Engineer: One target phenylalanine sticks out from a helix, with four side chains of our starting binder gathered around it. The target is a NIPSNAP domain-containing protein from Chloroflexota, possibly just one domain of it, and the binder is an 86-residue miniprotein.

Target: MAIVERRIFYGKVGKRHLLIAQMRELDGLFQQFRIPFKTRLMSDFNSGSTDRIIFETEYDNPGDLEAAEAGGFSNPEAEQTFSQWSAKLNDLILYAEVNHWQNQD

Starting binder: SDAARRPRRRVYDIDLEDLDVTIRMTEEIDENGHLTVTGEVIDRAGNVLLTRTAEDDRGNDLWIVIKLMLRTLYYIYKEYKELLAQ

The two are predicted to dock like this:
Amino acid sequence: MAIVERRIFYGKVGKRHLLIAQMRELDGLFQQFRIPFKTRLMSDFNSGSTDRIIFETEYDNPGDLEAAEAGGFSNPEAEQTFSQWSAKLNDLILYAEVNHWQNQD
Amino acid sequence: SDAARRPRRRVYDIDLEDLDVTIRMTEEIDENGHLTVTGEVIDRAGNVLLTRTAEDDRGNDLWIVIKLMLRTLYYIYKEYKELLAQ
Repeated sequence: MAIVERRIFYGKVGKRHLLIAQMRELDGLFQQFRIPFKTRLMSDFNSGSTDRIIFETEYDNPGDLEAAEAGGFSNPEAEQTFSQWSAKLNDLILYAEVNHWQNQD
Repeated sequence: SDAARRPRRRVYDIDLEDLDVTIRMTEEIDENGHLTVTGEVIDRAGNVLLTRTAEDDRGNDLWIVIKLMLRTLYYIYKEYKELLAQ
């Protein structure tokens, strides 16, 4: 059964398009460093003045993480790149939430 | 802004139906940003068969949190699979 990590980012006022671009960059970094997540990016258009973005990563079972371990998780260049990405994210958001889901299909 | 920098503890369960166990993942970040991740393999009777813990002082870095959680999950899963193969 697939495992889904859902992150909800509460963007700073007026930063919605920058936050969307930031999440698309993350998706590109996963590909660059061979981290085999299926991803989904959704924006909330109905939250009043709050710019809220959902980013999901999905994998089928913990064994699928072997490729990430052999690649991006053990790569110092990846660690530096993702940490720089994380630092930029902090300038765009007020708060983040995380949920974990397991598909029951 | 330190929007992601708050003490927190999260627990979630991943059911491995084909293996008759649950992996319980615990993420804990203290007020100093110290991250502790614990994975536990739990059988149907509630016995903890395996435990793995990892730590990192960079709990305010989202990538570090994601990486440590997923690495801990991967290694406890792998350890359990190896145990079953013996």

Analyst: That is the target's Phe73. The binder lays a helix across it, while a binder strand meets the target's strands nearby. All structures and binding outcomes here come from computation, with nothing measured in the lab.

Engineer: The starting design is our baseline. What does phenylalanine in place of the binder's Arg6 do?

Analyst: The mutant ranks about the same, so the baseline stays. Arg6 sits in a loop and rests against target Tyr95. Phenylalanine finds no lasting partner, which suggests that contact contributes little.

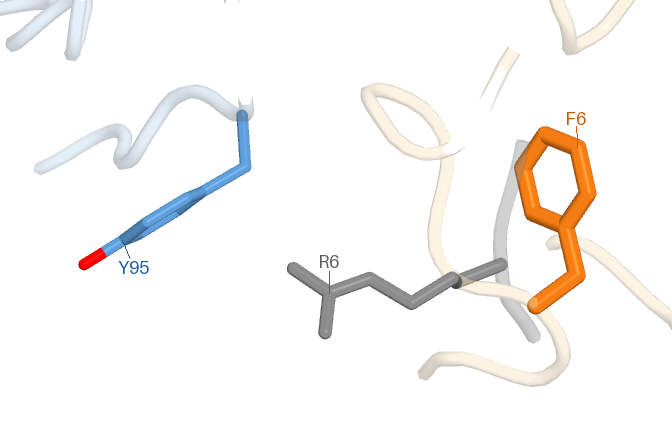
Phenylalanine in place of Arg6 near target Tyr95, with the old side chain gray, the new one orange and target residues blue. In every panel, a dashed line is a polar contact in that particular model; a bond that most other predictions lack is treated as absent in the text.

Engineer: How about methionine in place of Ala3, leucine in place of Tyr74 and glutamine in place of Tyr77?

Analyst: The modelled interaction gets much weaker, and the binder can no longer be placed reliably. In the baseline, Ala3 touches target Ile93 from a loop. On the helix, Tyr74 covers target Leu65, Glu66 and Glu69, and Tyr77 lies over target Pro62 and Gly63. Losing two broad rings is a plausible cause, though the edits can't be separated.

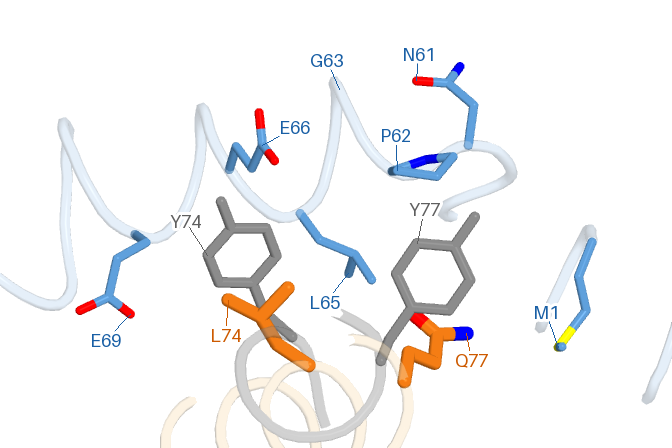
Leucine and glutamine in place of Tyr74 and Tyr77, near target Pro62, Gly63, Leu65, Glu66 and Glu69.

Engineer: And leucine in place of Ala4, phenylalanine in place of Tyr12 and arginine in place of Met69?

Analyst: The calculation has no real preference, and the baseline holds. Loop position 4 only grazes the target either way, and on the strand Phe12 meets target His100 as the tyrosine does. Met69, on the helix, has no regular partner. Arginine there forms a salt bridge with target Glu5 but approaches target Arg7, so attraction and repulsion may cancel.

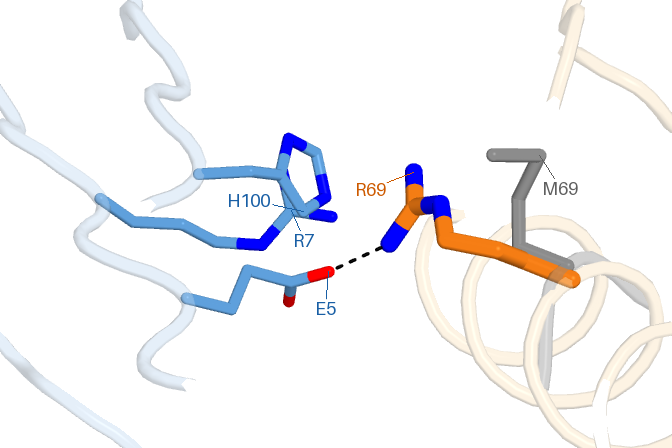
Arginine in place of Met69, with target Glu5, Arg7 and His100.

Engineer: What about isoleucine in place of Arg6?

Analyst: The ranking hardly moves, and the edit isn't kept. The branched side chain gives up the contact with target Tyr95, again at no apparent cost.

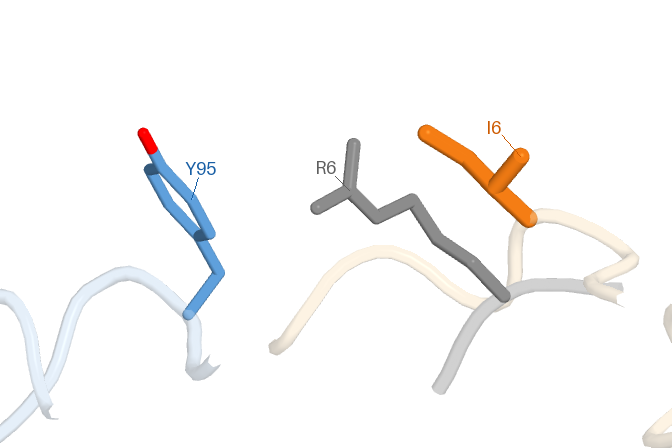
Isoleucine in place of Arg6, near target Tyr95.

Engineer: What happens with phenylalanine in place of Leu73, on the binder's helix?

Analyst: It is disfavored by the calculation. Leucine nestles among target Tyr59, Pro62 and Leu65, whereas the ring keeps only Leu65 and reaches target Met1. Elsewhere, binder Leu16, Glu17 and Trp63 lose contacts while Leu62 and Arg71 gain some. I infer that the ring is too bulky here and shifts how the binder sits.

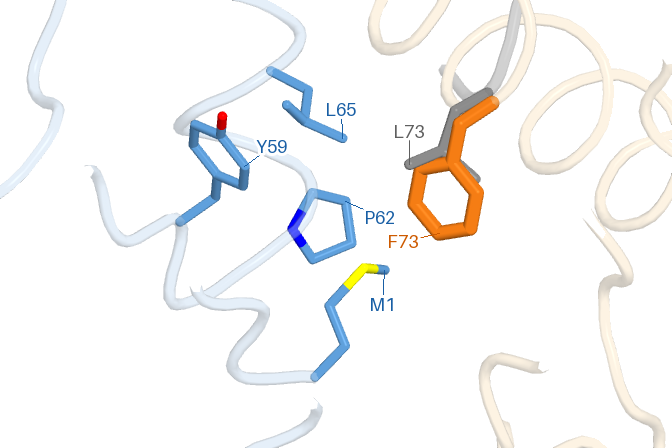
Phenylalanine in place of Leu73, with target Met1, Tyr59, Pro62 and Leu65.

Engineer: Suppose phenylalanine in place of Leu73 comes with phenylalanine in place of Leu62 and aspartate in place of Tyr77?

Analyst: That mutant ranks far worse, with no trustworthy bound arrangement. Leu62, early in the helix, normally touches target Arg7 and Phe9. The position 73 edit is already unfavorable alone, and aspartate offers a small charged group where a ring covers target Pro62 and Gly63. Each edit's share is unknown.

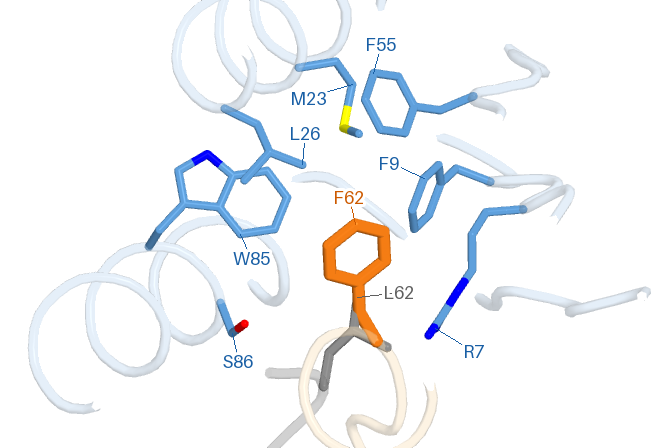
Phenylalanine in place of Leu62, near target Arg7, Phe9, Leu26 and Trp85.

Engineer: Now take threonine in place of Tyr12, aspartate in place of Glu17 and serine in place of Asp61.

Analyst: Together they make the modelled interaction weaker. Thr12 still meets target His100 and adds a hydrogen bond to it, but the shorter loop residues fall away. Asp17 scarcely reaches target Met1, and Ser61 loses the aspartate's hydrogen bonds to target Ser83 and Ser86. Those losses may outweigh the gain, though none is isolated.

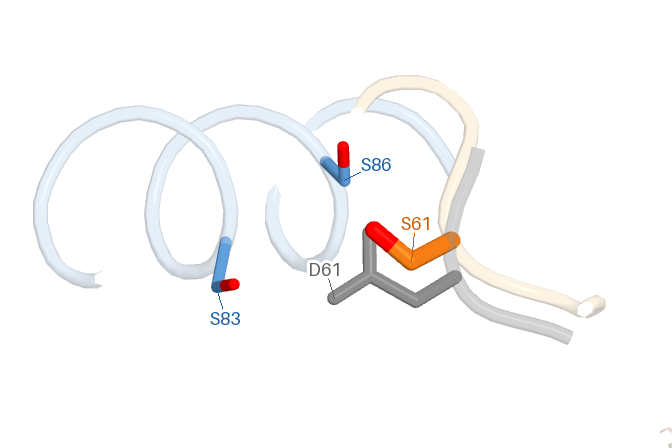
Serine in place of Asp61, beside target Ser83 and Ser86.

Engineer: And isoleucine in place of Glu17 by itself?

Analyst: There is no clear change in rank, so the baseline stands. Both side chains lean on target Met1, and that contact apparently needs no charge.

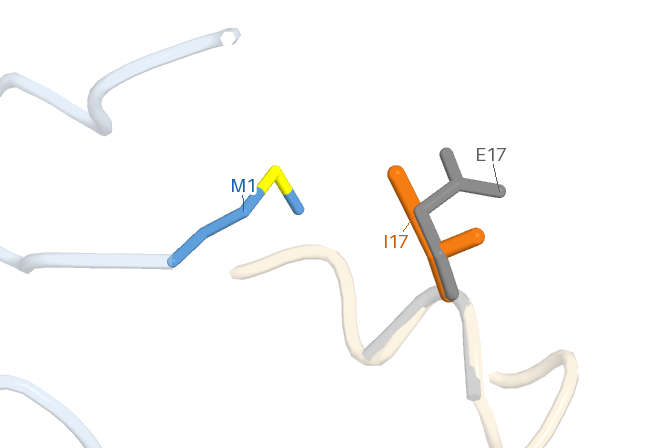
Isoleucine in place of Glu17, beside target Met1.

Engineer: What about aspartate in place of Ala3, with arginine in place of both Tyr74 and Tyr77?

Analyst: The calculation strongly disfavors them and settles on no dependable complex. Arginine might seem suited to target Glu66 and Glu69, but the tyrosines also cover the uncharged Pro62, Gly63 and Leu65. Flexible, charged chains probably replace that flat surface poorly, although the new charge near target Ile93 could also matter.

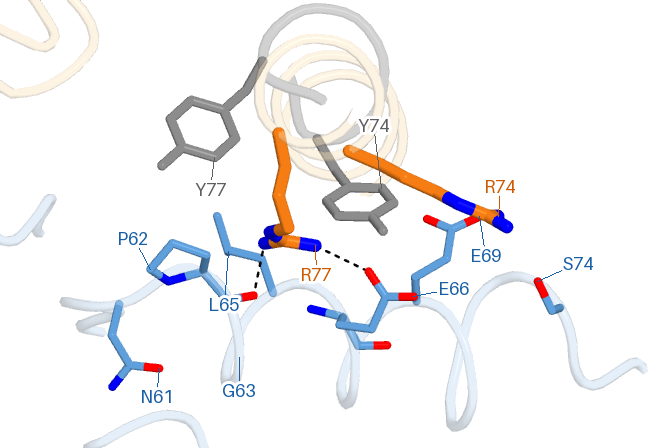
Arginine in place of Tyr74 and Tyr77, near target Pro62, Gly63, Leu65, Glu66 and Glu69.

Engineer: Consider three helix edits: tryptophan in place of Leu62, tyrosine in place of Leu70 and glutamine in place of Tyr75.

Analyst: They rank level with the baseline and aren't carried forward. Trp62 keeps target Arg7 and trades Phe9 for Leu26 and Trp85. Tyr70 preserves the leucine's contacts with target Phe37, Tyr59, Leu65 and Phe73, and adds a hydrogen bond to target Glu5. Gln75 loses the tyrosine's hydrogen bond to target Glu69. Gains and losses may balance.

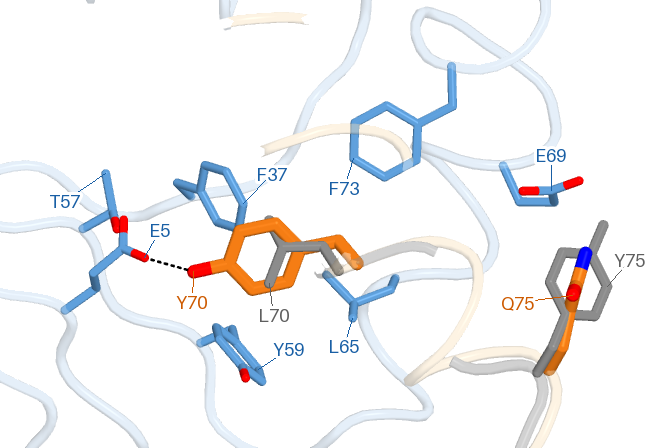
Tyrosine in place of Leu70 and glutamine in place of Tyr75, with target Glu5, Phe37, Tyr59, Leu65, Glu69 and Phe73.

Engineer: How does lysine in place of Arg6 fare?

Analyst: The modelled interaction is essentially unchanged, and arginine stays. Lysine keeps the charge but not the contact with target Tyr95. With aromatic, branched and charged replacements all neutral, this position looks peripheral.

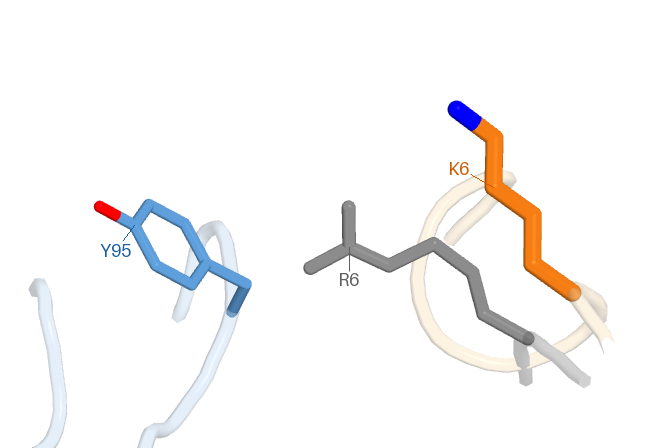
Lysine in place of Arg6, near target Tyr95.

Engineer: And tyrosine in place of Trp63?

Analyst: This mutant ranks better and becomes the baseline. Tryptophan, on the helix, touches target Ile35, Phe73 and Phe82, with a backbone hydrogen bond to Ser86. Tyrosine keeps both phenylalanines, drops the other two and meets target Glu79, where its hydroxyl is a suitable partner. Binder Leu62 and Ile66 gain contact with target Val98, and Ile66 with Glu5 too, while binder Arg58 loses its salt bridge to Glu79 and Asp61 a hydrogen bond to Ser83. The smaller ring may let the helix settle closer to the target's strands.

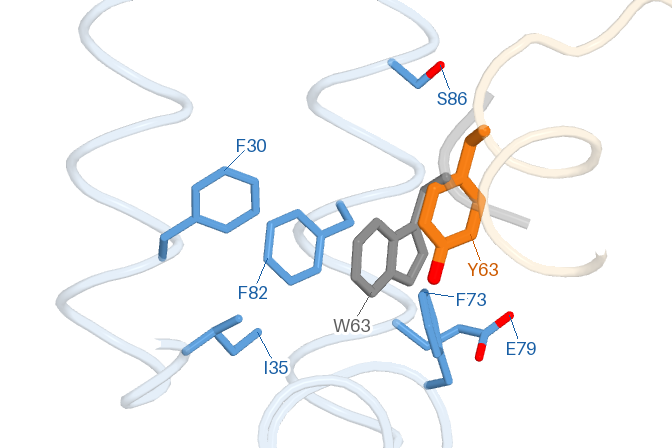
Tyrosine in place of Trp63, with target Ile35, Phe73, Glu79, Phe82 and Ser86.

Engineer: From there, what about phenylalanine in place of Ala4, methionine in place of Asp15 and isoleucine in place of Leu73?

Analyst: They are neither favored nor disfavored, so the baseline remains. Position 4 moves from target Tyr95 to Ala96, Glu97 and Val98. On the strand, Met15 retains the backbone hydrogen bond to target Gln102. Ile73 holds target Pro62 and Leu65 but misses Tyr59, and binder Leu62 and Ile66 leave Val98. The added loop contacts may offset the helix's losses.

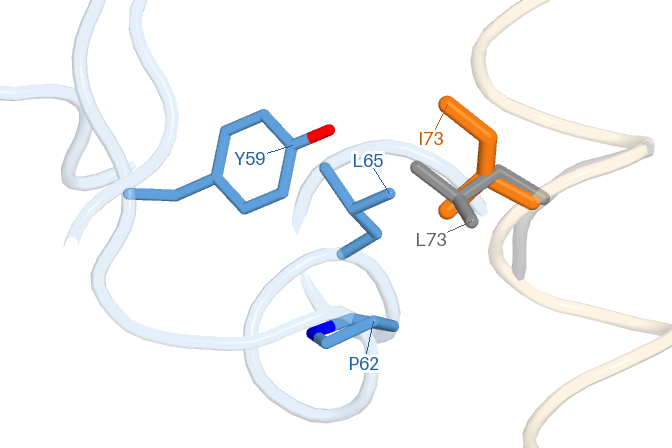
Isoleucine in place of Leu73, with target Tyr59, Pro62 and Leu65.

Engineer: What of leucine in place of Ala4, phenylalanine in place of Tyr12 and serine in place of Asp15?

Analyst: The modelled interaction gets stronger, and all three edits join the baseline. The contacts don't show why. Leu4 leaves target Tyr95 and just brushes Ala96, Phe12 keeps target His100 but not Asn99, and Ser15 makes the same backbone bond to target Gln102. The first two edits also appear in an earlier neutral mutant, but with a different baseline and companion edit, so serine can't take the credit.

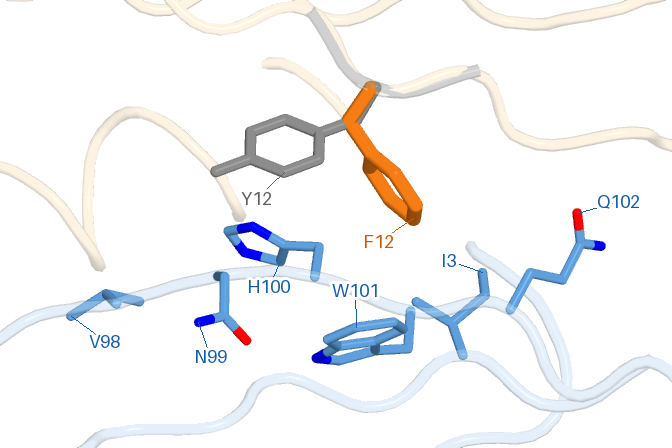
Phenylalanine in place of Tyr12, near target Val98, Asn99, His100 and Gln102.

Engineer: How about phenylalanine in place of Ile14, threonine in place of Ile66 and tryptophan in place of Tyr77?

Analyst: The mutant ranks far worse. On the strand, Phe14 keeps target Ile3 and adds His100 and Gln102, while Trp77 still covers target Pro62 and Gly63. The visible loss is on the helix, where Ile66 spans target Glu5, Arg7 and Val98 but threonine reaches only Arg7, albeit with a hydrogen bond. Lost nonpolar contact may contribute, as may crowding by the larger rings.

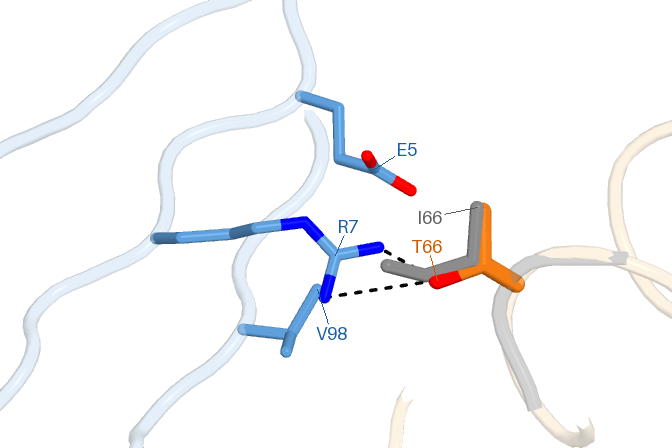
Threonine in place of Ile66, with target Glu5, Arg7 and Val98.

Engineer: And tryptophan in place of Ile66 alone?

Analyst: The modelled interaction gets weaker. The ring hydrogen-bonds to target Glu5 but lies against Phe30, Phe37 and Phe73, abandoning Arg7 and Val98. Binder Arg10 also loses its hydrogen bond to the backbone of Val98. Despite the new contacts, a compact side chain seems to fit better against these strands.

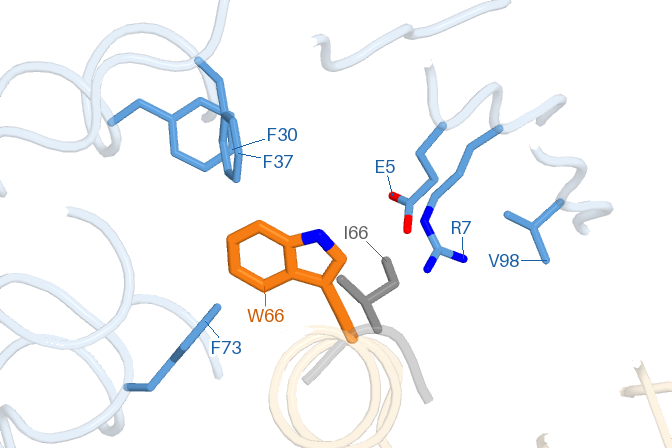
Tryptophan in place of Ile66, with target Glu5, Arg7, Phe30, Phe37, Phe73 and Val98.

Engineer: Which design comes out best overall?

Analyst: The one carrying Leu4, Phe12, Ser15 and Tyr63. It ranks far better than the start, with a confidently predicted interface.

Its sequence: SDALRRPRRRVFDISLEDLDVTIRMTEEIDENGHLTVTGEVIDRAGNVLLTRTAEDDRGNDLYIVIKLMLRTLYYIYKEYKELLAQ

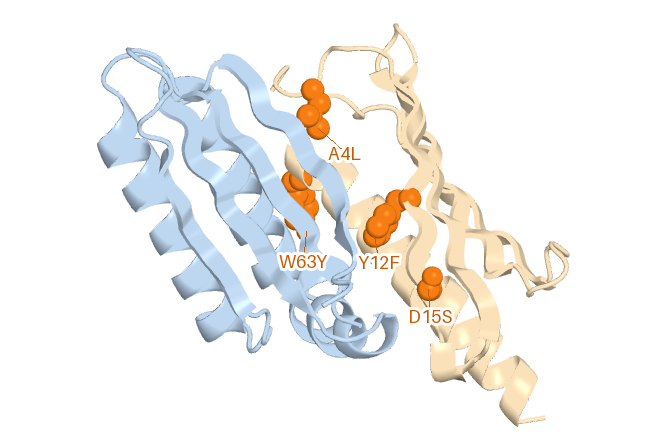
The whole final complex, with the target pale blue, the binder pale orange and side chains that differ from the start as orange spheres.

Engineer: So what does this target want from a binder?

Analyst: The predictions favor a closely fitted helix. That means tyrosine at binder position 63 against target Phe73, Glu79 and Phe82, isoleucine at 66 against Arg7 and Val98, leucine or possibly tyrosine at 70, and a leucine-sized chain at 73 against Pro62 and Leu65. They favor keeping Tyr74 and Tyr77 over the target helix from Pro62 to Glu69, though those are only changed alongside other edits.

Around that core, binder Lys67 and Arg71 pair with target Glu79 and Glu69, Phe12 meets target His100, and position 15 bonds to target Gln102 through its backbone. Binder position 6 tolerates varied side chains. The calculation disfavors bulky rings at binder positions 66 and 73, and combinations that strip the rings from 74 and 77.